Design review: a nanobody against an HTH arsR-type domain-containing protein

The target is an HTH arsR-type domain-containing protein from Bacteria candidate phyla, and the binder is a 118-residue nanobody.

Target sequence: MMIDMFKALAEENRLKIVELLSKGSLCVCEIEKKVKLPQNLVSHHLGVLKEAGIIENCRCGKNNYYSLNKNGLHNIIKALNKIGGNNEN

Starting design: QVKLEESGGGLVQAGGSLRLSCAASGSISSINDLGWFRQAPGKEREFVADIVSDSGSTYYADSVKGRFTIYRDNYKNTVYLQMNSLKPEDTAVYYCNALVLALLRFYWGQGTQVTVSS

Folding the sequences together gives this model.
């Protein structure tokens, strides 16, 4: 389970997408412009991130918008802190 | 360092309302997200709602959408959670939470108990 999240983040474009989404939800077209990739590659990367539980479709009523999965983000930060010896809640 | 102090919990009947407050102090300019998680007995801590500091965008868990509203003061150091149409399933300790991405760290308040009786 956790290994799937790390595998999803172990790619340059997927890390860039996550960083962009940390600032707010974006539609696929905005992500395409910012990462400078064709739509089919962006859609692939979004699919990988979504399957791993790192991002989700925005429940703001806008089609094709994505945001960070806040529970997923909490879980990965918690796991990294445990590995680094920072066992804060 | 970020310090979070929450208040406003209590006992309320189903269908009732409560408002939680969280005051952030310390290195507040470094906060990316400020909001709330909750933890029911025997369950994992789960996301409730937050505000992204830069954009002011709000996010809600599906279980609270339409019933809870998160908002902040003009100075962006206090966040409020208005909880309406409360259900027994909302019973939990509610934790104020700040995300500081530069440190890959969540900061937590001490928690405030919300109990919803049927």
């Amino acid at each position: 389970m956790m290994i799937d999240m790390f595998k999803a983040l172990a790619e340059e474009n997927r890390l860039k997408i996550v960083e962009l989404l940390s600032k707010g939800s974006l539609c696929v077209c905005e992500i395409e412009k910012k990462v400078k990739l064709p739509q089919n590659l962006v859609s692939h990367h979004l699919g990988v991130l979504k399957e791993a539980g790192i991002i989700e479709n925005c429940r703001c009523g806008k089609n094709n918008y994505y945001s960070l999965n806040k529970n997923g983000l909490h879980n990965i930060i918690k796991a990294l802190n445990k590995i680094g010896g920072n066992n804060e809640n | 360092q970020v310090k979070l102090e929450e208040s406003g919990g209590g006992l309320v009947q189903a269908g009732g309302s409560l408002r939680l407050s969280c005051a952030a102090s310390g290195s507040i300019s470094s906060i990316n997200d400020l909001g709330w998680f909750r933890q029911a007995p025997g369950k994992e801590r789960e996301f409730v709602a937050d505000i992204v500091s830069d954009s002011g965008s709000t996010y809600y868990a599906d279980s609270v959408k339409g019933r809870f509203t998160i908002y902040r003061d003009n100075y962006k150091n206090t966040v409020y959670l208005q909880m309406n149409s409360l259900k027994p399933e909302d019973t939990a300790v509610y934790y104020c939470n700040a995300l500081v991405l530069a440190l890959l760290r969540f900061y937590w308040g001490q928690g405030t108990q919300v109990t919803v009786s049927s």

Residues are numbered sequentially along each chain, with no antibody scheme applied. All structures and outcomes here are computed predictions, and none has been tested in the laboratory.

The starting design lies against the target helix that carries Lys70, His74 and Ile77. The binder's Asp33 (CDR1) and Asp50 (CDR2) form salt bridges with target Lys70, which framework Phe47 and CDR2 Tyr59 also touch. Farther along, the binder's Phe37, Phe106 and Trp108 gather around target His74. At the edges, binder Val52 rests on target Lys23, Asp62 pairs with target Arg59, and Arg105 pairs with target Glu88.

Mutant 1. With glutamine in place of Phe106 in CDR3, predicted target engagement is comparable to that of the starting design. Like the ring, glutamine lies against target His74 and Ile77, and its amide adds hydrogen bonds to His74 and Glu88. The binder's Arg105 loses its salt bridge to that glutamate, so gains and losses may cancel. The mutation is not kept.

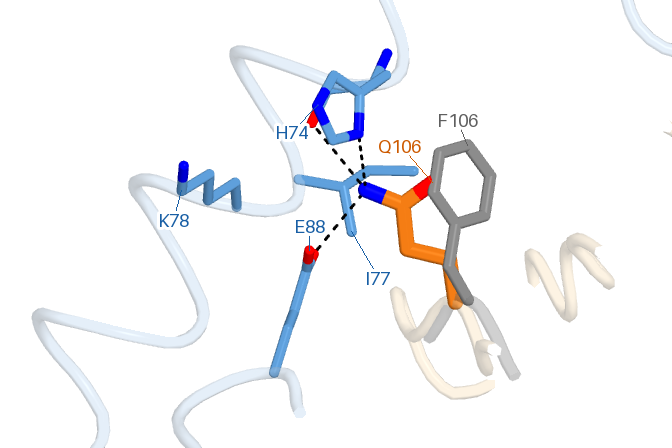
Glutamine (new side chain, orange) in place of Phe106 (old, gray), with target His74, Ile77, Lys78 and Glu88 in blue. Each close-up shows one of several predicted models, with close polar atoms joined by dashes; the text counts only contacts that most of the models share.

Mutant 2. A variant with arginine in place of Asp33, methionine in place of Leu99 and asparagine in place of Leu104 is expected to bind far more weakly than the best design so far. It has no reliable docking geometry. Arginine puts a positive charge where aspartate paired with target Lys70, a plausible source of repulsion, but the two CDR3 leucines that grazed target Ile77 change as well.

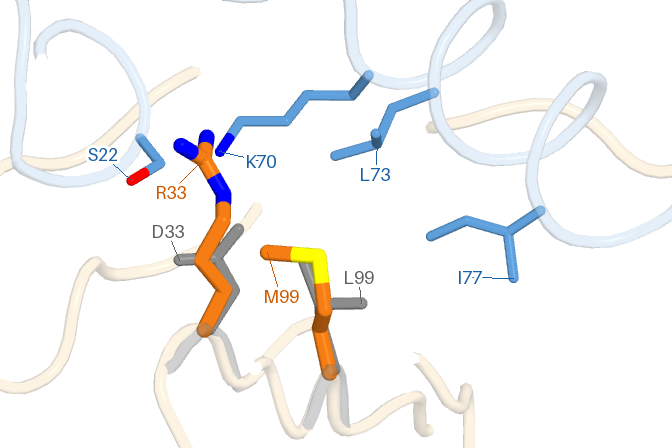
Arg33 and Met99 laid onto the earlier design's pose, with target Ser22, Lys70, Leu73 and Ile77.

Mutant 3. Phenylalanine in place of Leu104 likely leaves complex formation about as favorable as before. Leucine only brushes the target, whereas the ring settles against a hydrophobic patch of target Leu9, Ile76, Ile77 and Leu80. Binder Asp50 and Tyr59 lose some packing elsewhere, which may offset this. The starting design remains the best so far.

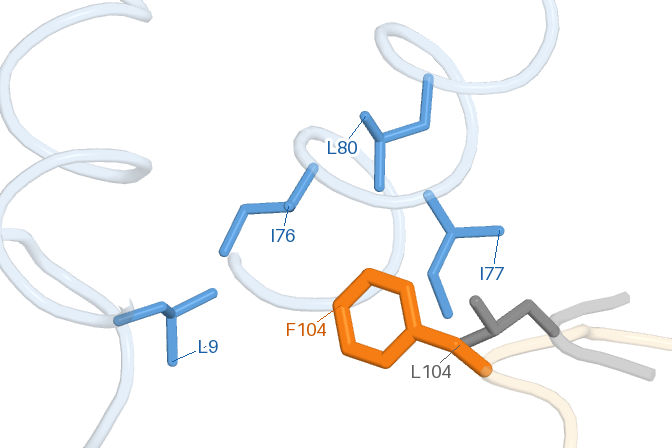
Phenylalanine in place of Leu104, with target Leu9, Ile76, Ile77 and Leu80.

Mutant 4. Against the best design so far, tryptophan in place of Val52 is predicted to make a far poorer binder. Valine sits in CDR2 against target Lys23, and the mutant cannot be placed with any certainty. The likely explanation is that the large indole does not fit beside that part of the target.

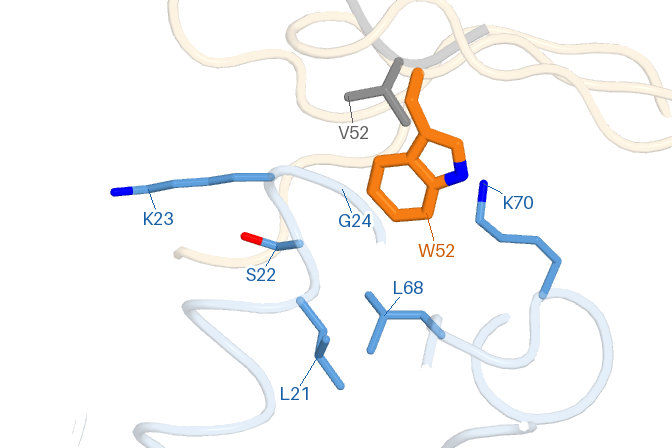
Tryptophan in place of Val52, with target Leu21, Ser22, Lys23, Gly24, Leu68 and Lys70.

Mutant 5. With tyrosine in place of Asp33, threonine in place of Ser55, lysine in place of Leu101 and isoleucine in place of Leu104, predicted engagement falls sharply. No dependable complex emerges. The salt bridge from position 33 to target Lys70 is no longer possible, and a charge replaces a leucine near target Ser22, but the four mutations cannot be judged separately.

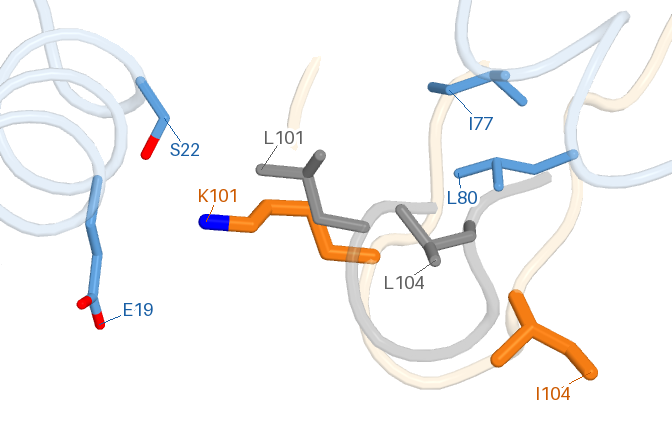
Ile104 and Lys101 laid onto the earlier design's pose, with target Glu19, Ser22, Ile77 and Leu80.

Mutant 6. Tryptophan in place of Ser55, arginine in place of Tyr59, lysine in place of Leu104 and leucine in place of Arg105 are predicted to give much weaker binding. The binder's position becomes uncertain. Tyr59 lay against target Lys70 and hydrogen-bonded to the backbone of target Ser25, so arginine there could bring like charges together. Losing the pairing with target Glu88 or putting lysine near target Leu80 could also contribute.

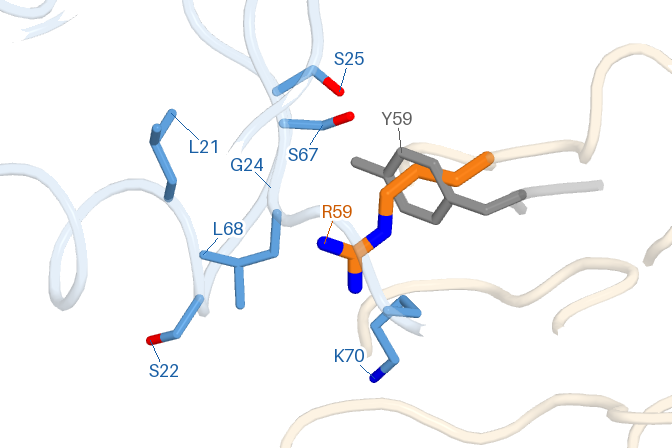
Arginine in place of Tyr59, with target Leu21, Ser22, Gly24, Ser25, Ser67, Leu68 and Lys70.

Mutant 7. Glutamate in place of Val52 likely disfavors complex formation strongly. An acid near target Lys23 and Lys70 looks attractive, yet no convincing arrangement replaces valine's contact with Lys23. Taken with the tryptophan result, this suggests a tight site where a longer side chain, or a partly buried charge, is costly.

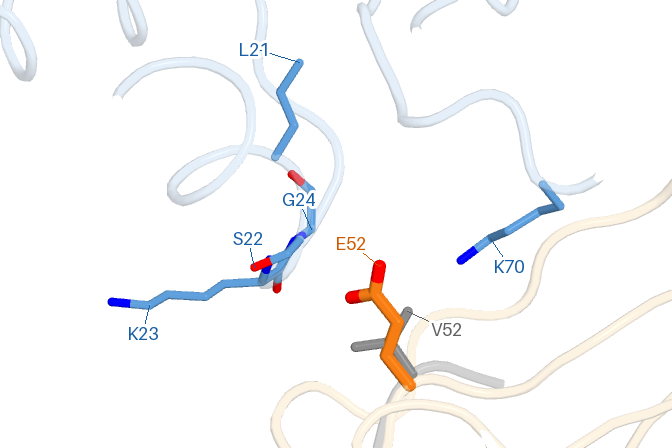
Glutamate in place of Val52, with target Leu21, Ser22, Lys23, Gly24 and Lys70.

Mutant 8. Proline in place of Ser55, isoleucine in place of Leu99 and alanine in place of Leu101 are together predicted to make a much poorer binder. The original residues touch the target only lightly, so their contacts do not explain why the docking becomes unreliable. A change in the shape of CDR2 or CDR3 is one possibility.

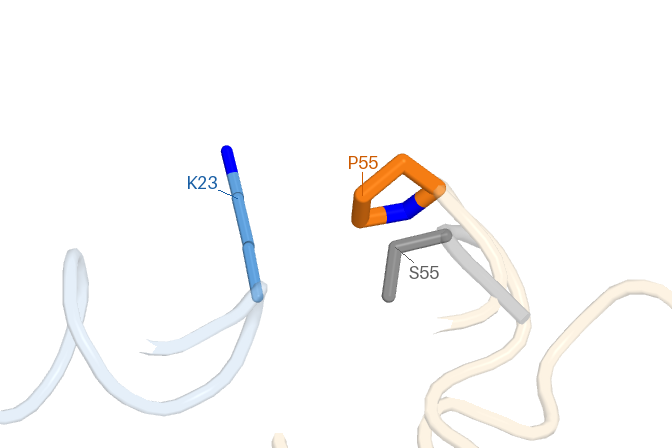
Proline in place of Ser55, with target Lys23.

Mutant 9. With leucine in place of Asp50, predicted engagement is greatly reduced, and the binder finds no well-defined seat. Aspartate both touches target Lys70 and balances its charge. Leucine is of similar size but cannot form the salt bridge, which points to the carboxylate as the important feature.

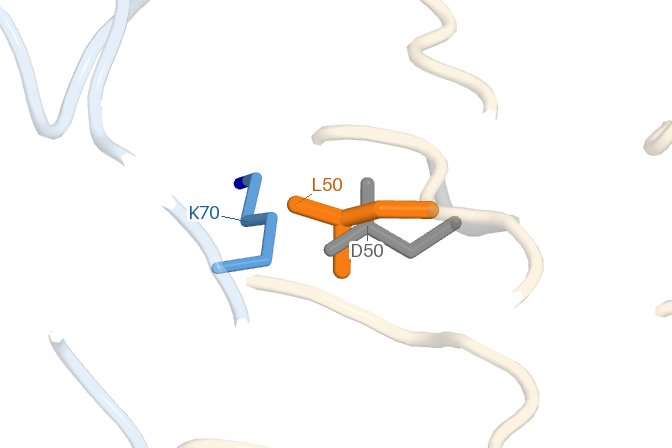
Leucine in place of Asp50, laid onto the earlier design's pose, with target Lys70.

Mutant 10. The variant with valine in place of Leu99 is expected to bind more weakly, though the predicted drop is smaller than with Leu50. Its placement is uncertain. Leu99 only skims target Leu73 and Ile77, so the contacts say little; a shorter, beta-branched residue may fall short of that hydrophobic surface or alter the base of CDR3.

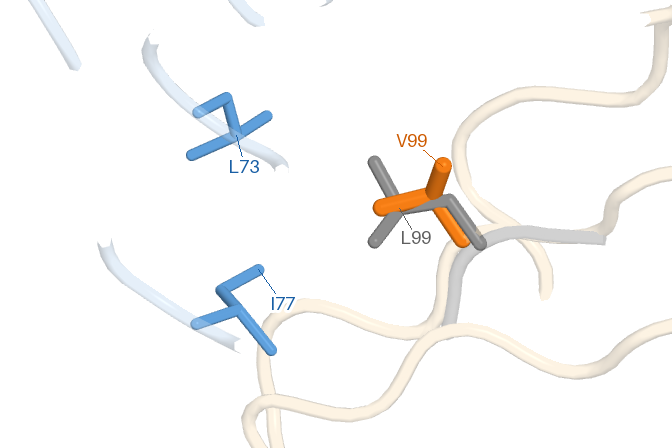
Valine in place of Leu99, with target Leu73 and Ile77.

Mutant 11. Glycine in place of Ser55, glutamate in place of Leu99 and methionine in place of Leu101 likely disfavor complex formation heavily. No trustworthy geometry results. A carboxylate facing target Leu73 and Ile77 would be poorly solvated, although the other two mutations may share the cost. The starting design is still the best so far.

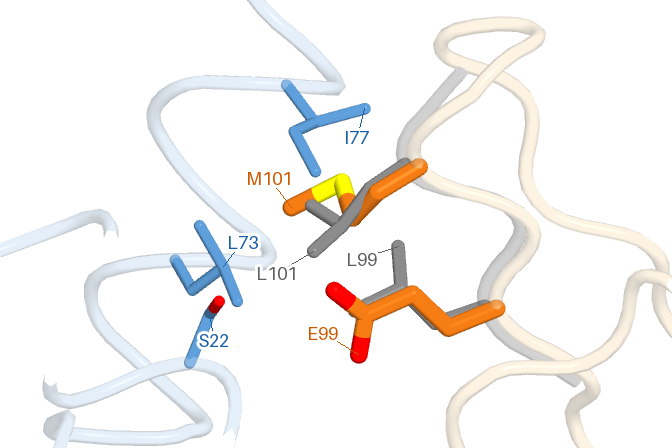
Glu99 and Met101 laid onto the earlier design's pose, with target Ser22, Leu73 and Ile77.

Mutant 12. Leucine in place of Asp33, glutamate in place of Asp54 and glutamine in place of Phe106 are predicted to make a better binder. Leu33 trades a salt bridge for nonpolar contact with target Lys70, which still pairs with binder Asp50. In CDR2, Asp54 had no stable partner, but glutamate, one carbon longer, forms a salt bridge with target Lys23. Gln106 repeats its earlier hydrogen bonds; since it was neutral alone, the gain probably involves the other two mutations. All three are carried forward.

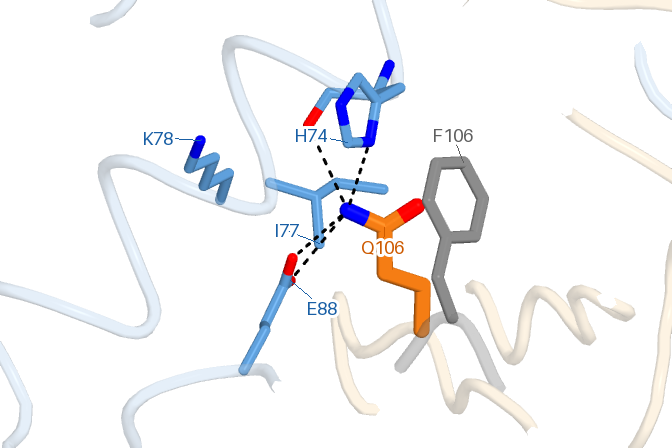
Glutamine in place of Phe106, with target His74, Ile77, Lys78 and Glu88.

Mutant 13. With phenylalanine back in place of Gln106, predicted engagement improves on the best design so far. The hydrogen bonds to target His74 and Glu88 go, and the ring covers target Leu73, His74 and Ile77. Binder Leu101 also gains contact with target Glu19, and Leu104 with Ile77. In this setting, hydrophobic packing appears to be worth more than the amide's bonds. This becomes the best design so far, and as it differs from the start only by Leu33 and Glu54, that pair is beneficial in the model.

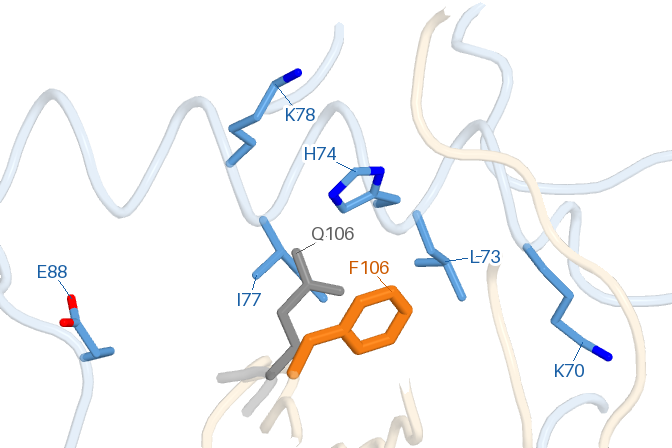
Phenylalanine in place of Gln106, with target Lys70, Leu73, His74, Ile77, Lys78 and Glu88.

Mutant 14. A variant with lysine in place of Tyr59, tyrosine in place of Leu104 and arginine in place of Tyr107 is expected to bind far more weakly. It cannot be docked reliably. Lys59 replaces the hydrogen-bond partner of target Ser25 with a positive charge near target Lys70, echoing mutant 6. However, Leu104 was in contact with target Ile77 and Leu80, and Tyr107 grazed target Asn89, so the cause is unresolved.

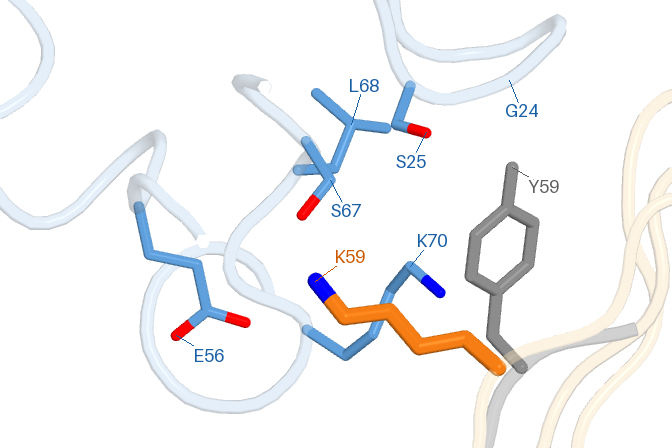
Lysine in place of Tyr59, laid onto the earlier design's pose, with target Gly24, Ser25, Glu56, Ser67, Leu68 and Lys70.

Mutant 15. Serine in place of Val52, asparagine in place of Ser57, glutamate in place of Tyr59 and glutamine in place of Phe106 together likely favor complex formation. Glu59 exchanges the hydrogen bond to target Ser25 for a salt bridge with target Lys70. The small Ser52 makes only light contact, while Asn57, at a previously unengaged position, lies against target Lys23 and Gly24. Gln106 again bonds to target His74 and Glu88. A better match between CDR2 and the two lysines is a plausible reason, but no mutation is isolated. All four are kept.

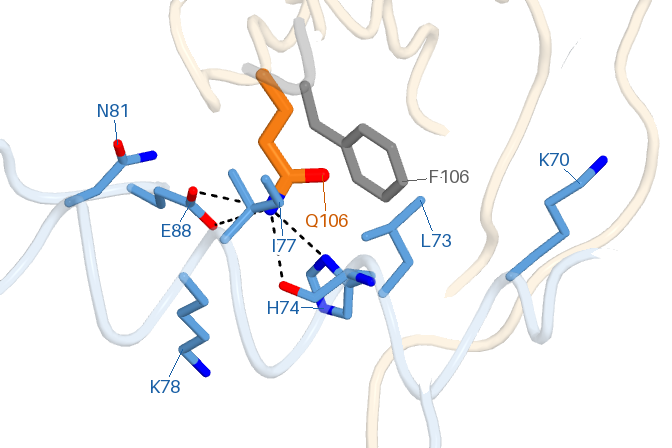
Glutamine in place of Phe106, with target Lys70, Leu73, His74, Ile77, Lys78, Asn81 and Glu88.

Mutant 16. Against the best design so far, alanine in place of Asp50 is predicted to make a far poorer binder. The salt bridge to target Lys70 is removed, and the complex becomes ill-defined even with binder Glu59 available. Since a small side chain fares as poorly as leucine did, the missing charge is a likelier cause than crowding.

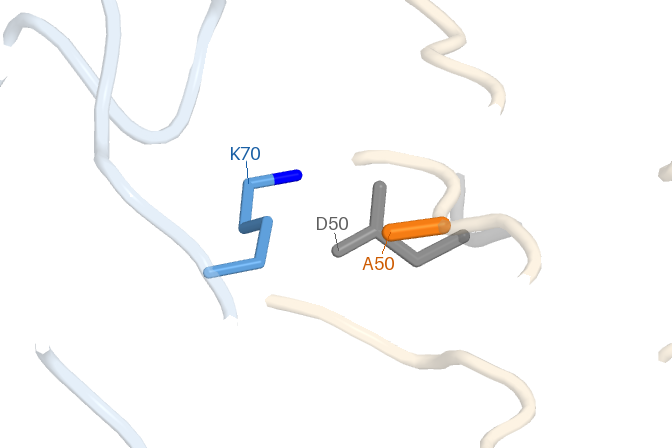
Alanine in place of Asp50, laid onto the earlier design's pose, with target Lys70.

Mutant 17. With isoleucine in place of Leu33, glutamine in place of Asp50 and tyrosine in place of Leu104, predicted engagement drops steeply, and no credible placement is found. Neutral glutamine cannot keep the salt bridge to target Lys70, which fits the other results at position 50. Disturbing Leu33 against target Ser22 and Lys70, or Leu104 against target Leu80, may add to the loss.

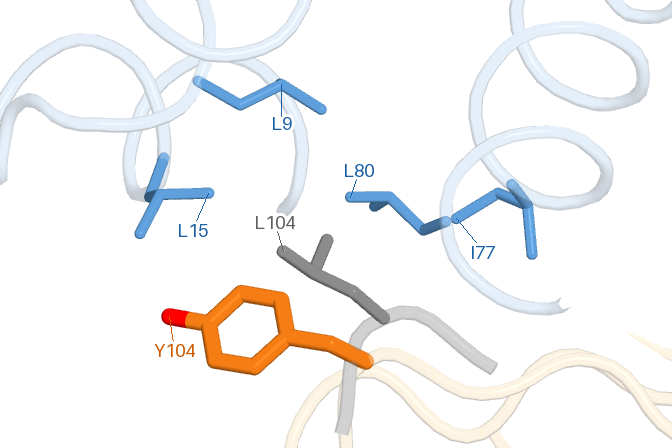
Tyrosine in place of Leu104, laid onto the earlier design's pose, with target Leu9, Leu15, Ile77 and Leu80.

The best design overall is mutant 15, which differs from the start by Leu33, Ser52, Glu54, Asn57, Glu59 and Gln106. It is predicted to be a far better binder than the starting design, and its interface is modelled with confidence.

Final design: QVKLEESGGGLVQAGGSLRLSCAASGSISSINLLGWFRQAPGKEREFVADISSESGNTEYADSVKGRFTIYRDNYKNTVYLQMNSLKPEDTAVYYCNALVLALLRQYWGQGTQVTVSS

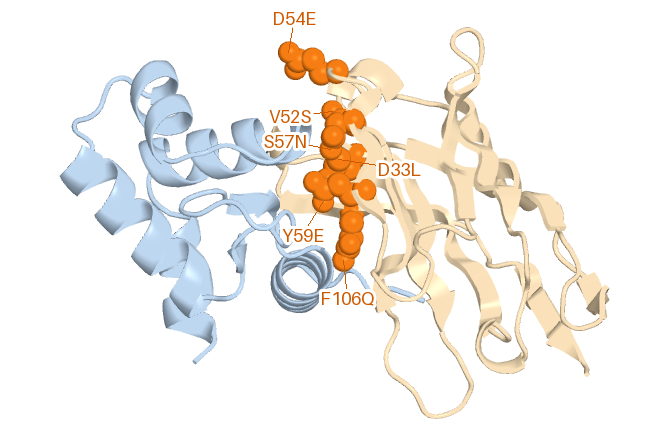
The whole final complex, with the target pale blue, the binder pale orange and the side chains that differ from the start as orange spheres.

The predictions favor a binder that surrounds the target's Lys70 and Lys23 with well-placed acids. Asp50 has the strongest support, as every replacement tried is predicted to be very costly. Glu59 beside Lys70, Glu54 and Asn57 beside Lys23, and nonpolar Leu33 against Lys70 belong to favored combinations, though their individual shares are unknown. Position 52 appears to need a small, uncharged residue such as valine or serine.

Along the target helix, the predictions favor keeping the binder's aromatic framework, with Phe47 at Lys70 and with Phe37 and Trp108 at His74. Leucines at 99, 101 and 104 meet target Ile77, Val18 and Leu80 respectively, and phenylalanine is tolerated at 104. Position 106 accepts glutamine or phenylalanine, with the ring ahead in one direct comparison and level in the other.

The clearest changes to avoid are removing the charge at 50, placing tryptophan or glutamate at 52, and shortening Leu99 to valine. Positive charges at 33 or 59, near target Lys70, and charged residues in place of the CDR3 leucines also look unfavorable, although that evidence comes only from combined mutations.